Substitutions in a minibinder designed against thioredoxin

The target was thioredoxin: MTIRNINDTNYKEAIDAKGVTLVDFTAPWCPPCKALNPILDDLDQKYGKSVQIIKINVDDSPEVTSAYGIMSMPTVMLFKDSKPVEKFVGLRSKDFYEGLITNYIK

The starting binder was: GERVIEVDASNMSMEELKQALRDVVKEVLESKEIADEFVRVVDEHHILEKFADENNPAFVLRFRGLRFLFVDKKVFIYVN

Modelled complex:
Amino acid sequence: MTIRNINDTNYKEAIDAKGVTLVDFTAPWCPPCKALNPILDDLDQKYGKSVQIIKINVDDSPEVTSAYGIMSMPTVMLFKDSKPVEKFVGLRSKDFYEGLITNYIK
Amino acid sequence: GERVIEVDASNMSMEELKQALRDVVKEVLESKEIADEFVRVVDEHHILEKFADENNPAFVLRFRGLRFLFVDKKVFIYVN
């Protein structure tokens, strides 16, 4: 699987998916967001057949950013069967996100 | 380029940091009302509690065109 870059025009279809979706609200100028990128790439390589990982650039997508109340980056949200189940602000360790993913893909 | 203001939080209480950041907002955006709004946003979203967290995750807050990078007991405020 390849991590998709999603925006206001297509986020509803991406999030309205059966299974587990991890959404990274990010910005290209955001230093902790940049540090998260290789972590998500590793997790996509390992779990991408079981979890959809997508990125939303907050500068390009004010509608979805506002709809989910995103004021801080990075913010990672997890959706299970189209419903939000987790929301975490700030850069976390790879182990943190891996544990989150494995907990929900069972 | 972009102007950056640094606030060193190493020896500040949470209330001292909040006031320092409020003062930066007031000076930069030239509005007491916007600075008071900033304090309400910070309180409502528990921004300083997140920054003080033992795991201290690095994050950026956007507010009224300003970007606040919270990292390593410092706050960097990026002004256009």

Nothing was measured in the laboratory: all structures and outcomes were computed predictions.

Judged against the starting design, which served as the initial reference, R62E+R67Q greatly diminished predicted binding. Binder Arg62, on the second strand, had formed a salt bridge with target Asp59 and lain against Trp29, Val58 and Met73, while binder Arg67, on the third strand, also met target Trp29. The candidate could not be placed reliably. Glutamate may have been repelled by target Asp59, but the two substitutions were not tested separately.

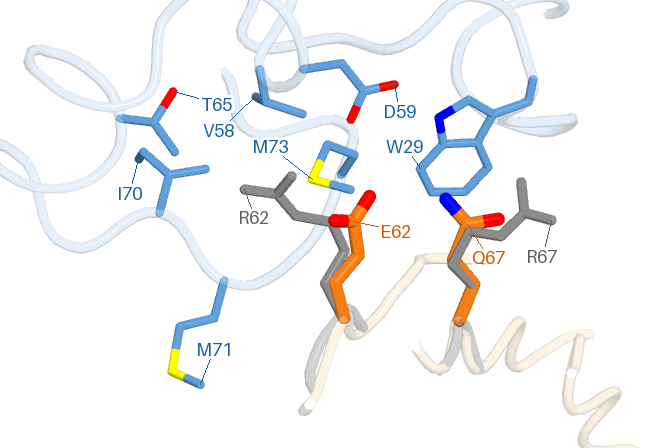
R62E+R67Q laid onto the earlier pose, with old side chains gray, new ones orange, and target residues including Trp29 and Asp59 blue. Here and below, any dashes link polar atoms that lie close in one sampled model; the description keeps to bonds found in a majority of the models.

Predicted engagement of the target waned with V60Y+L61T. Binder Val60 had fitted against target Trp29, Cys30 and Pro32, whereas tyrosine met Cys30 and Met73. Binder Thr61 replaced leucine's packing against target Met71 with a hydrogen bond to its backbone and contact with Ser72. Binder Arg62 also lost target Trp29, Val58 and its backbone bond to Met71, suggesting that the strand sat less well.

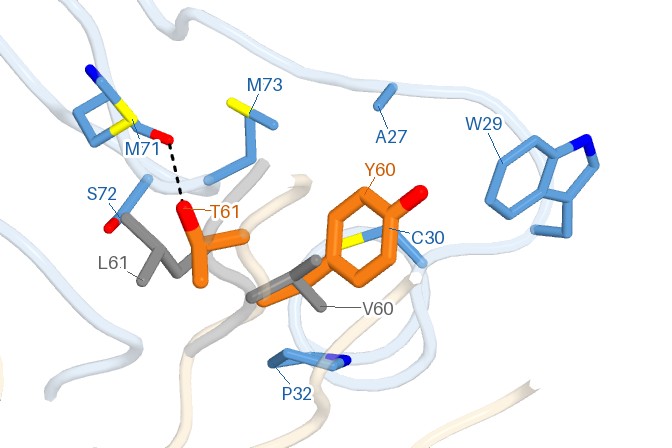
V60Y+L61T with target Trp29, Cys30, Pro32, Met71, Ser72 and Met73.

The predictions placed A58S+V60N far below the reference. Binder Ala58, in the loop before the second strand, had shared target Pro32 with binder Val60. With both made polar, no dependable binding arrangement emerged, perhaps because polar groups are costly to bury against this largely nonpolar patch.

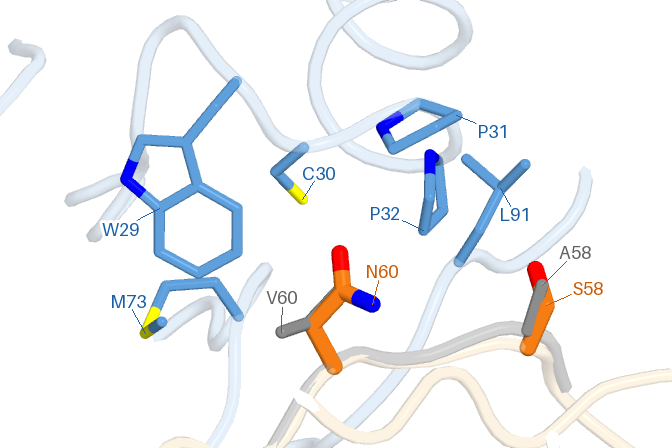
A58S+V60N near target Trp29, Pro32 and Leu91.

Relative to the reference, V60Q+R62Q conferred much weaker predicted binding. Glutamine replaced both the binder's compact valine beside target Trp29, Cys30 and Pro32 and its positive charge opposite target Asp59. The candidate's position on the target was uncertain, and either loss could have been responsible.

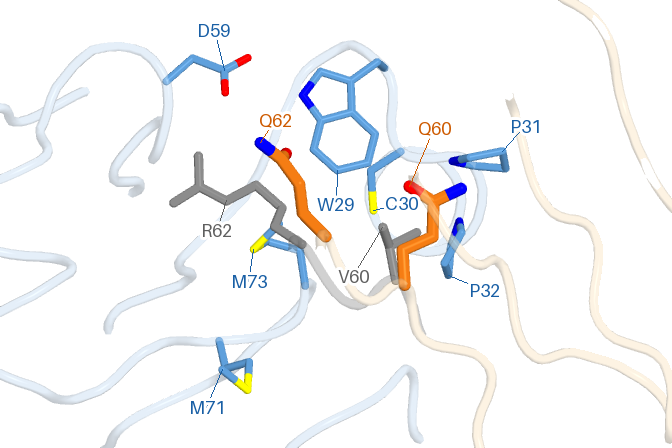
V60Q+R62Q with target Trp29, Pro32 and Asp59.

Modelled engagement fell sharply for V60Y+L61V. No trustworthy complex was obtained, so the new contacts were unknown. Tyrosine may have been too bulky for the site of binder Val60 at target Trp29 and Pro32, and valine too short to reproduce the contact of binder Leu61 with target Met71.

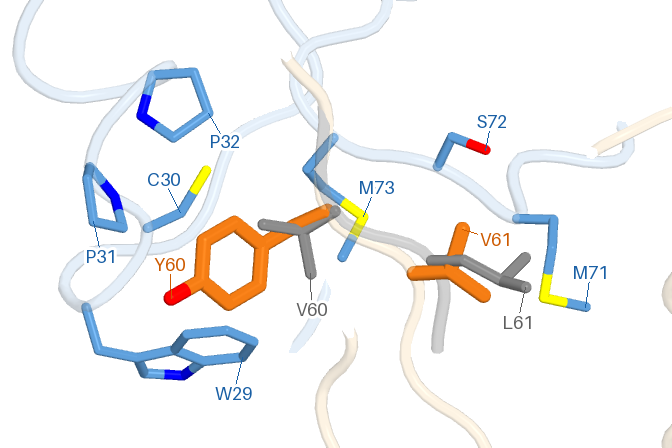
V60Y+L61V beside target Trp29, Pro32 and Met71.

A58N+L61E was computed to rank far below the reference. Binder Asn58 kept alanine's contact with target Pro32 and its backbone bond to Leu91. Binder Glu61, however, gave up leucine's partner, target Met71, and hydrogen-bonded to Ser72. Target Met71 also lost its contact with binder Val41 and its backbone bond with binder Arg62. A carboxylate was plausibly a poor neighbour for this hydrophobic side chain.

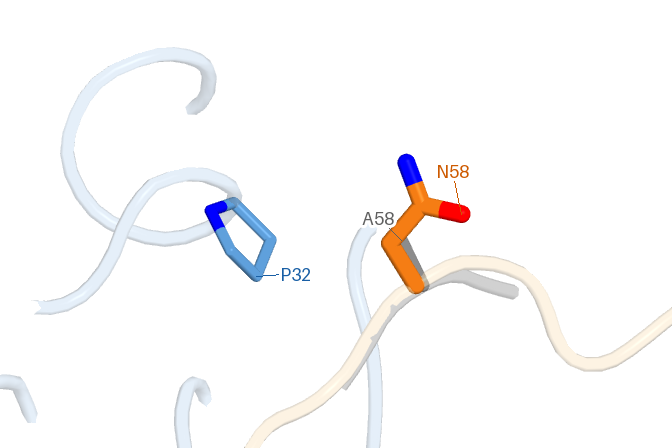
A58N next to target Pro32.

Compared with the reference, H45Q+A58G greatly improved predicted binding, and both substitutions were carried forward. In the binder's second helix, Gln45 rested on target Met71 as histidine had. Binder Gly58 lost contact with target Pro32 but kept the backbone bond to Leu91. Binder Asn56 took over from Pro57 against target Gly90 and gained hydrogen bonds to the backbone of target Val89 and Leu91. Glycine's conformational freedom may have let the loop settle better, although its contribution was not isolated.

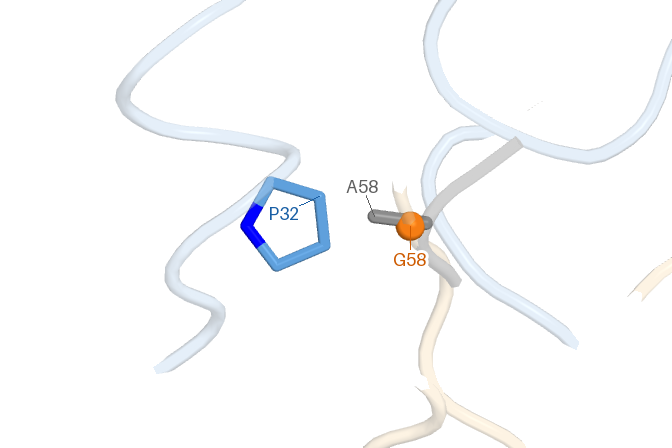
A58G next to target Pro32.

Predicted engagement by N55D+L61F declined from that of the new reference. Binder loop position 55 only grazed target Leu91 and Arg92 before and after, and binder Phe61 covered target Met71 as leucine had. A salt bridge even appeared between binder Asp53 and target Arg92. These contacts did not explain the decline.

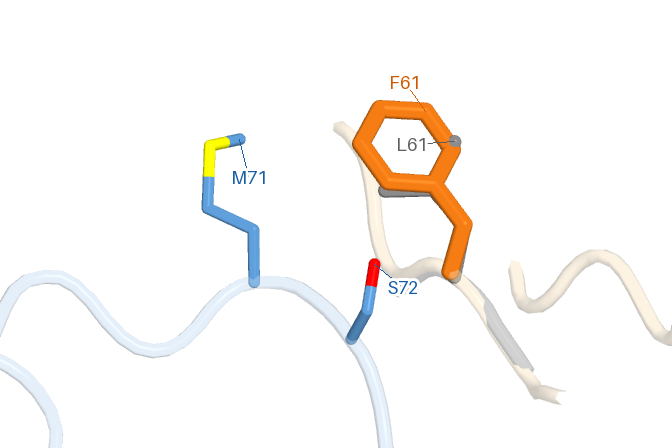
L61F with target Met71 and Ser72.

Modelling put V41A+R67Y far beneath the reference. Binder Ala41, in the second helix, still reached target Met71, and binder Tyr67 still met target Trp29. The losses lay nearby: binder Arg62 parted from target Trp29 and Met73, and binder Leu69 from target Pro31. The aromatic ring may have displaced its neighbours, or alanine may have supported the methionine less fully.

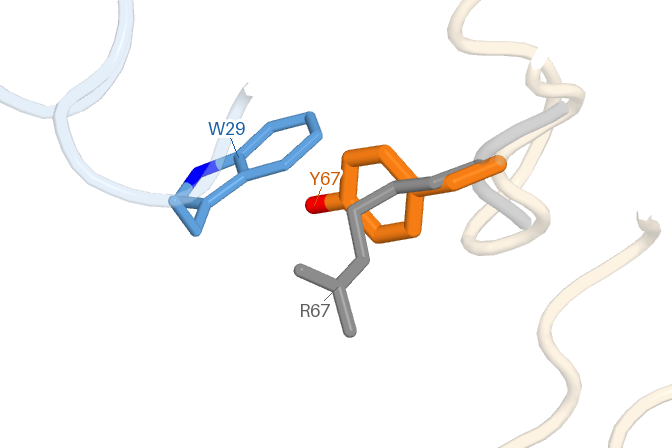
R67Y beside target Trp29.

Set against the reference, G58R+V60S markedly reduced predicted binding. Binder Arg58 made a contact with target Pro32 that glycine lacked, while binder Ser60 lost valine's contact with that proline. Both kept their backbone bonds, but binder Asn56 released target Val89, Gly90 and Leu91. A shifted loop and thinner hydrophobic packing could each have contributed.

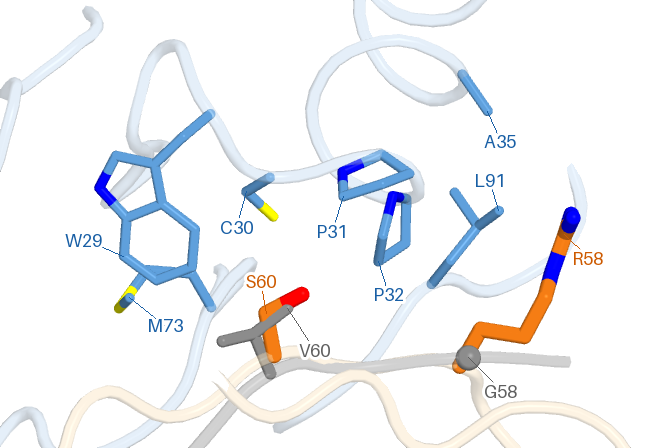
G58R+V60S with target Trp29, Cys30, Pro32 and Leu91.

Computed engagement dropped steeply with F59W+R62E. Binder Phe59 had leaned on target Val89, and binder Arg62 had paired with target Asp59, but the candidate had no well-defined pose. Charge reversal at position 62 was again a plausible cause, which left the effect of the larger ring at 59 unresolved.

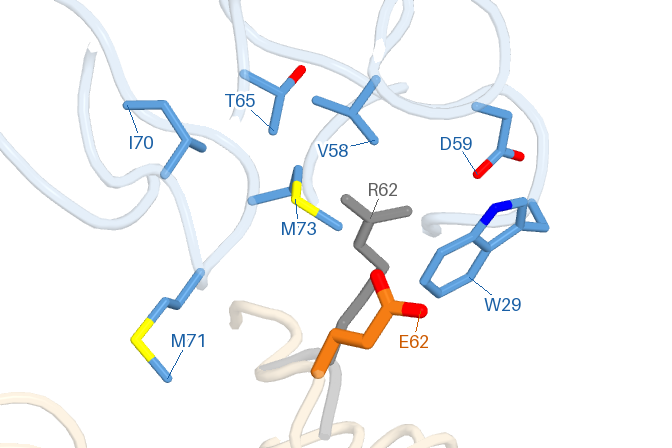
R62E among target Trp29, Val58, Asp59 and Met73.

L61V+R62L ranked far below the reference in the predictions. Binder Val61 scarcely reached target Met71, against which leucine had packed. Binder Leu62 retained arginine's contacts with target Trp29 and Met73 and its backbone bond to Met71, but lost Val58 and the Asp59 salt bridge. Backbone pairing apparently could not compensate for the shorter side chains and missing charge.

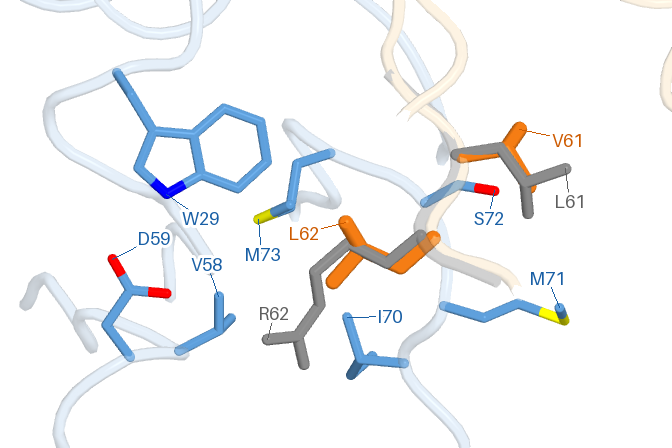
L61V+R62L with target Trp29, Asp59, Met71 and Met73.

Judged against the reference, H46G+A52E diminished predicted binding. Neither binder position, 46 in a loop or 52 in the third helix, touched the target consistently before or after. The contacts therefore offered no explanation, though an effect on the binder's own conformation was possible.

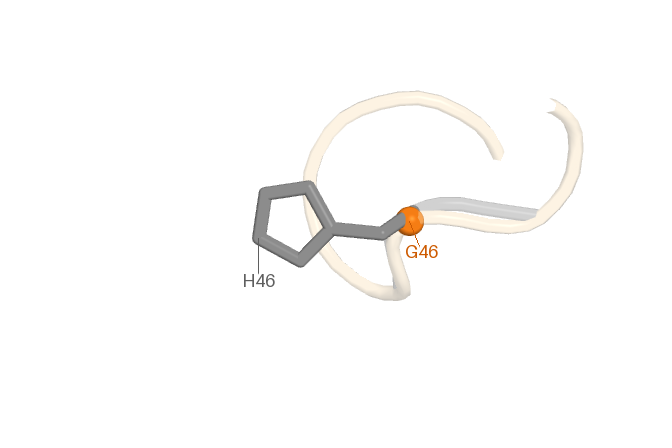
H46G, with no target residue close enough to be drawn.

Predicted engagement intensified greatly with P57E+L61F, and this candidate became the reference. Binder Glu57 kept proline's contact with target Leu91 and added a backbone bond to it, while binder Asn56 lost its own bond to that residue. Binder Phe61 took leucine's place on target Met71, and binder Asp53 formed a salt bridge with target Arg92. Replacing proline frees the backbone and supplies an amide hydrogen, which may have suited this loop. Because L61F had fared worse alongside N55D, the gain probably depended on Glu57 or on the combination.

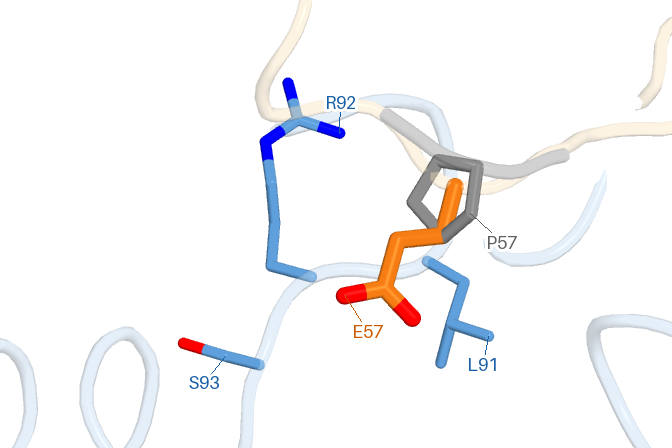
P57E alongside target Leu91, Arg92 and Ser93.

The calculation placed G58K+L69Y below this reference. Binder Lys58 added packing against target Pro32 and Leu91, and binder Tyr69, on the third strand, covered target Pro31 as well as leucine's partner Pro32. Binder Asn56 also gained a hydrogen bond to target Arg92. The added contacts did not account for the decline, although crowding near the prolines was conceivable.

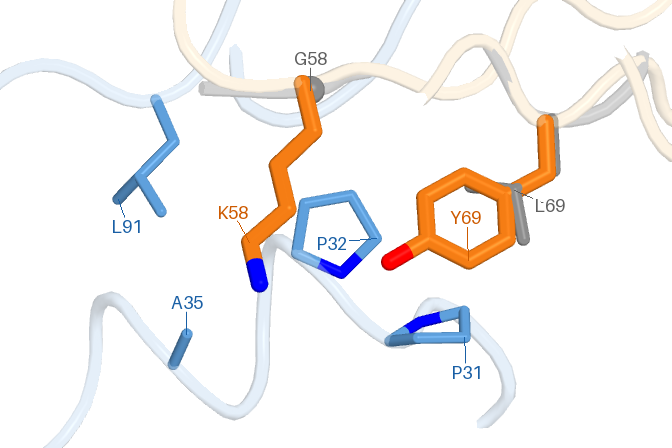
G58K+L69Y with target Pro31, Pro32 and Leu91.

Relative to the reference, Q45E+D53L conferred essentially no change in predicted binding and was not retained. Binder Glu45 stayed against target Met71 as glutamine had. Binder Leu53 gave up the salt bridge and merely brushed target Arg92, while binder Asn55 and Phe59 gained contacts with target Arg92 and Gly90, respectively. The bridge thus appeared dispensable, or else its loss was offset.

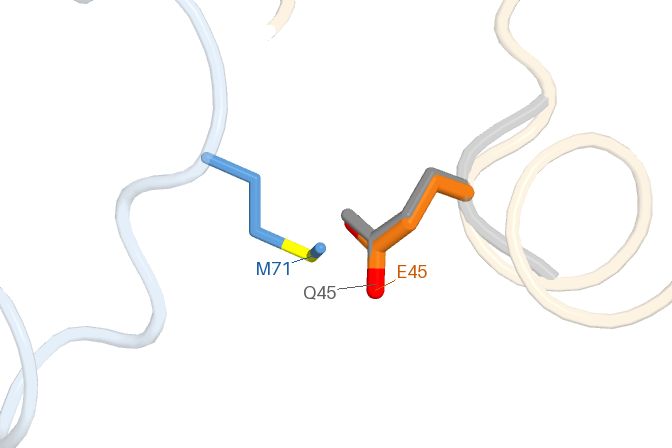
Q45E beside target Met71.

Modelled engagement weakened with R62F+R67G. Binder Phe62 preserved the backbone bond to target Met71 and the contact with Met73, but lacked arginine's interactions with Trp29, Val58 and Asp59. Binder Gly67 had no side chain to offer target Trp29. Uncovering the tryptophan and removing the charge pair were both likely costs.

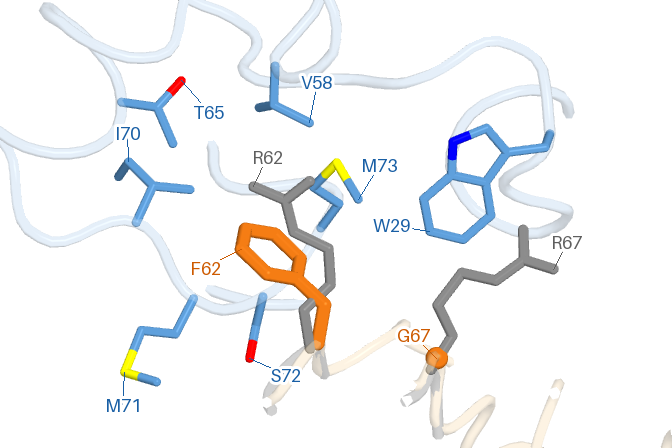
R62F+R67G with target Trp29, Val58, Met71 and Met73.

E57P+G58A, which restored the starting residues at these loop positions, was predicted to rank below the reference. Binder Pro57 lost the backbone bond to target Leu91, and binder Ala58 again touched target Pro32. Binder Asn56 regained its bond to target Leu91, while binder Asp53 lost its bridge to target Arg92. The result was consistent with a benefit from a less constrained loop, without separating the two positions.

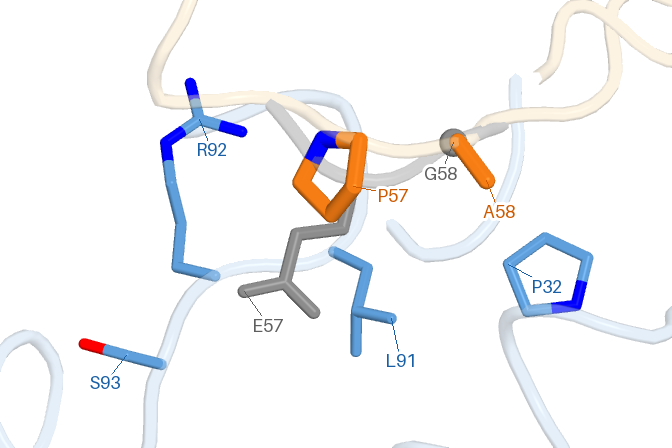
E57P+G58A near target Pro32, Leu91 and Arg92.

The best design overall carried H45Q+P57E+A58G+L61F. It was predicted to bind far better than the start, with a confidently modelled interface.

Its sequence was: GERVIEVDASNMSMEELKQALRDVVKEVLESKEIADEFVRVVDEQHILEKFADENNEGFVFRFRGLRFLFVDKKVFIYVN

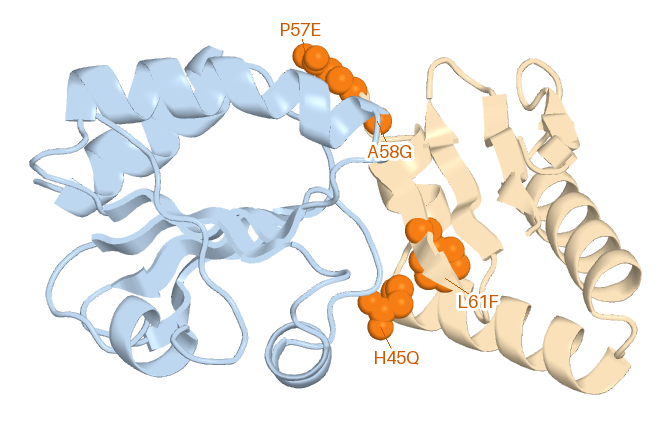
The final complex, with the target pale blue, the binder pale orange, and side chains that differ from the start as orange spheres.

Taken together, the predictions favored a binder whose second strand paired with the backbone of target Met71 and Met73, and whose preceding loop bonded to the backbone of target Val89 and Leu91. Since substitutions came in pairs, preferences at single positions remained inferences. On the binder strand, these were a compact hydrophobic valine at 60 for target Trp29, Cys30 and Pro32, a large nonpolar leucine or phenylalanine at 61 for target Met71, and arginine at 62, able both to lie along target Trp29 and to pair with Asp59. In the binder loop, glutamate at 57 with glycine at 58 was favored, apparently for backbone geometry more than charge.

Around this core, the favored design kept binder Val41 and Gln45 on target Met71, binder Lys50 and Phe59 on target Val89, binder Arg67 on target Trp29, and binder Leu69 on target Pro32. Binder positions 45 and 53 seemed tolerant of change. The predictions argued against polar or bulky residues at binder position 60, short or charged ones at 61, larger side chains at 58, and replacement of Arg62, particularly by an acidic residue.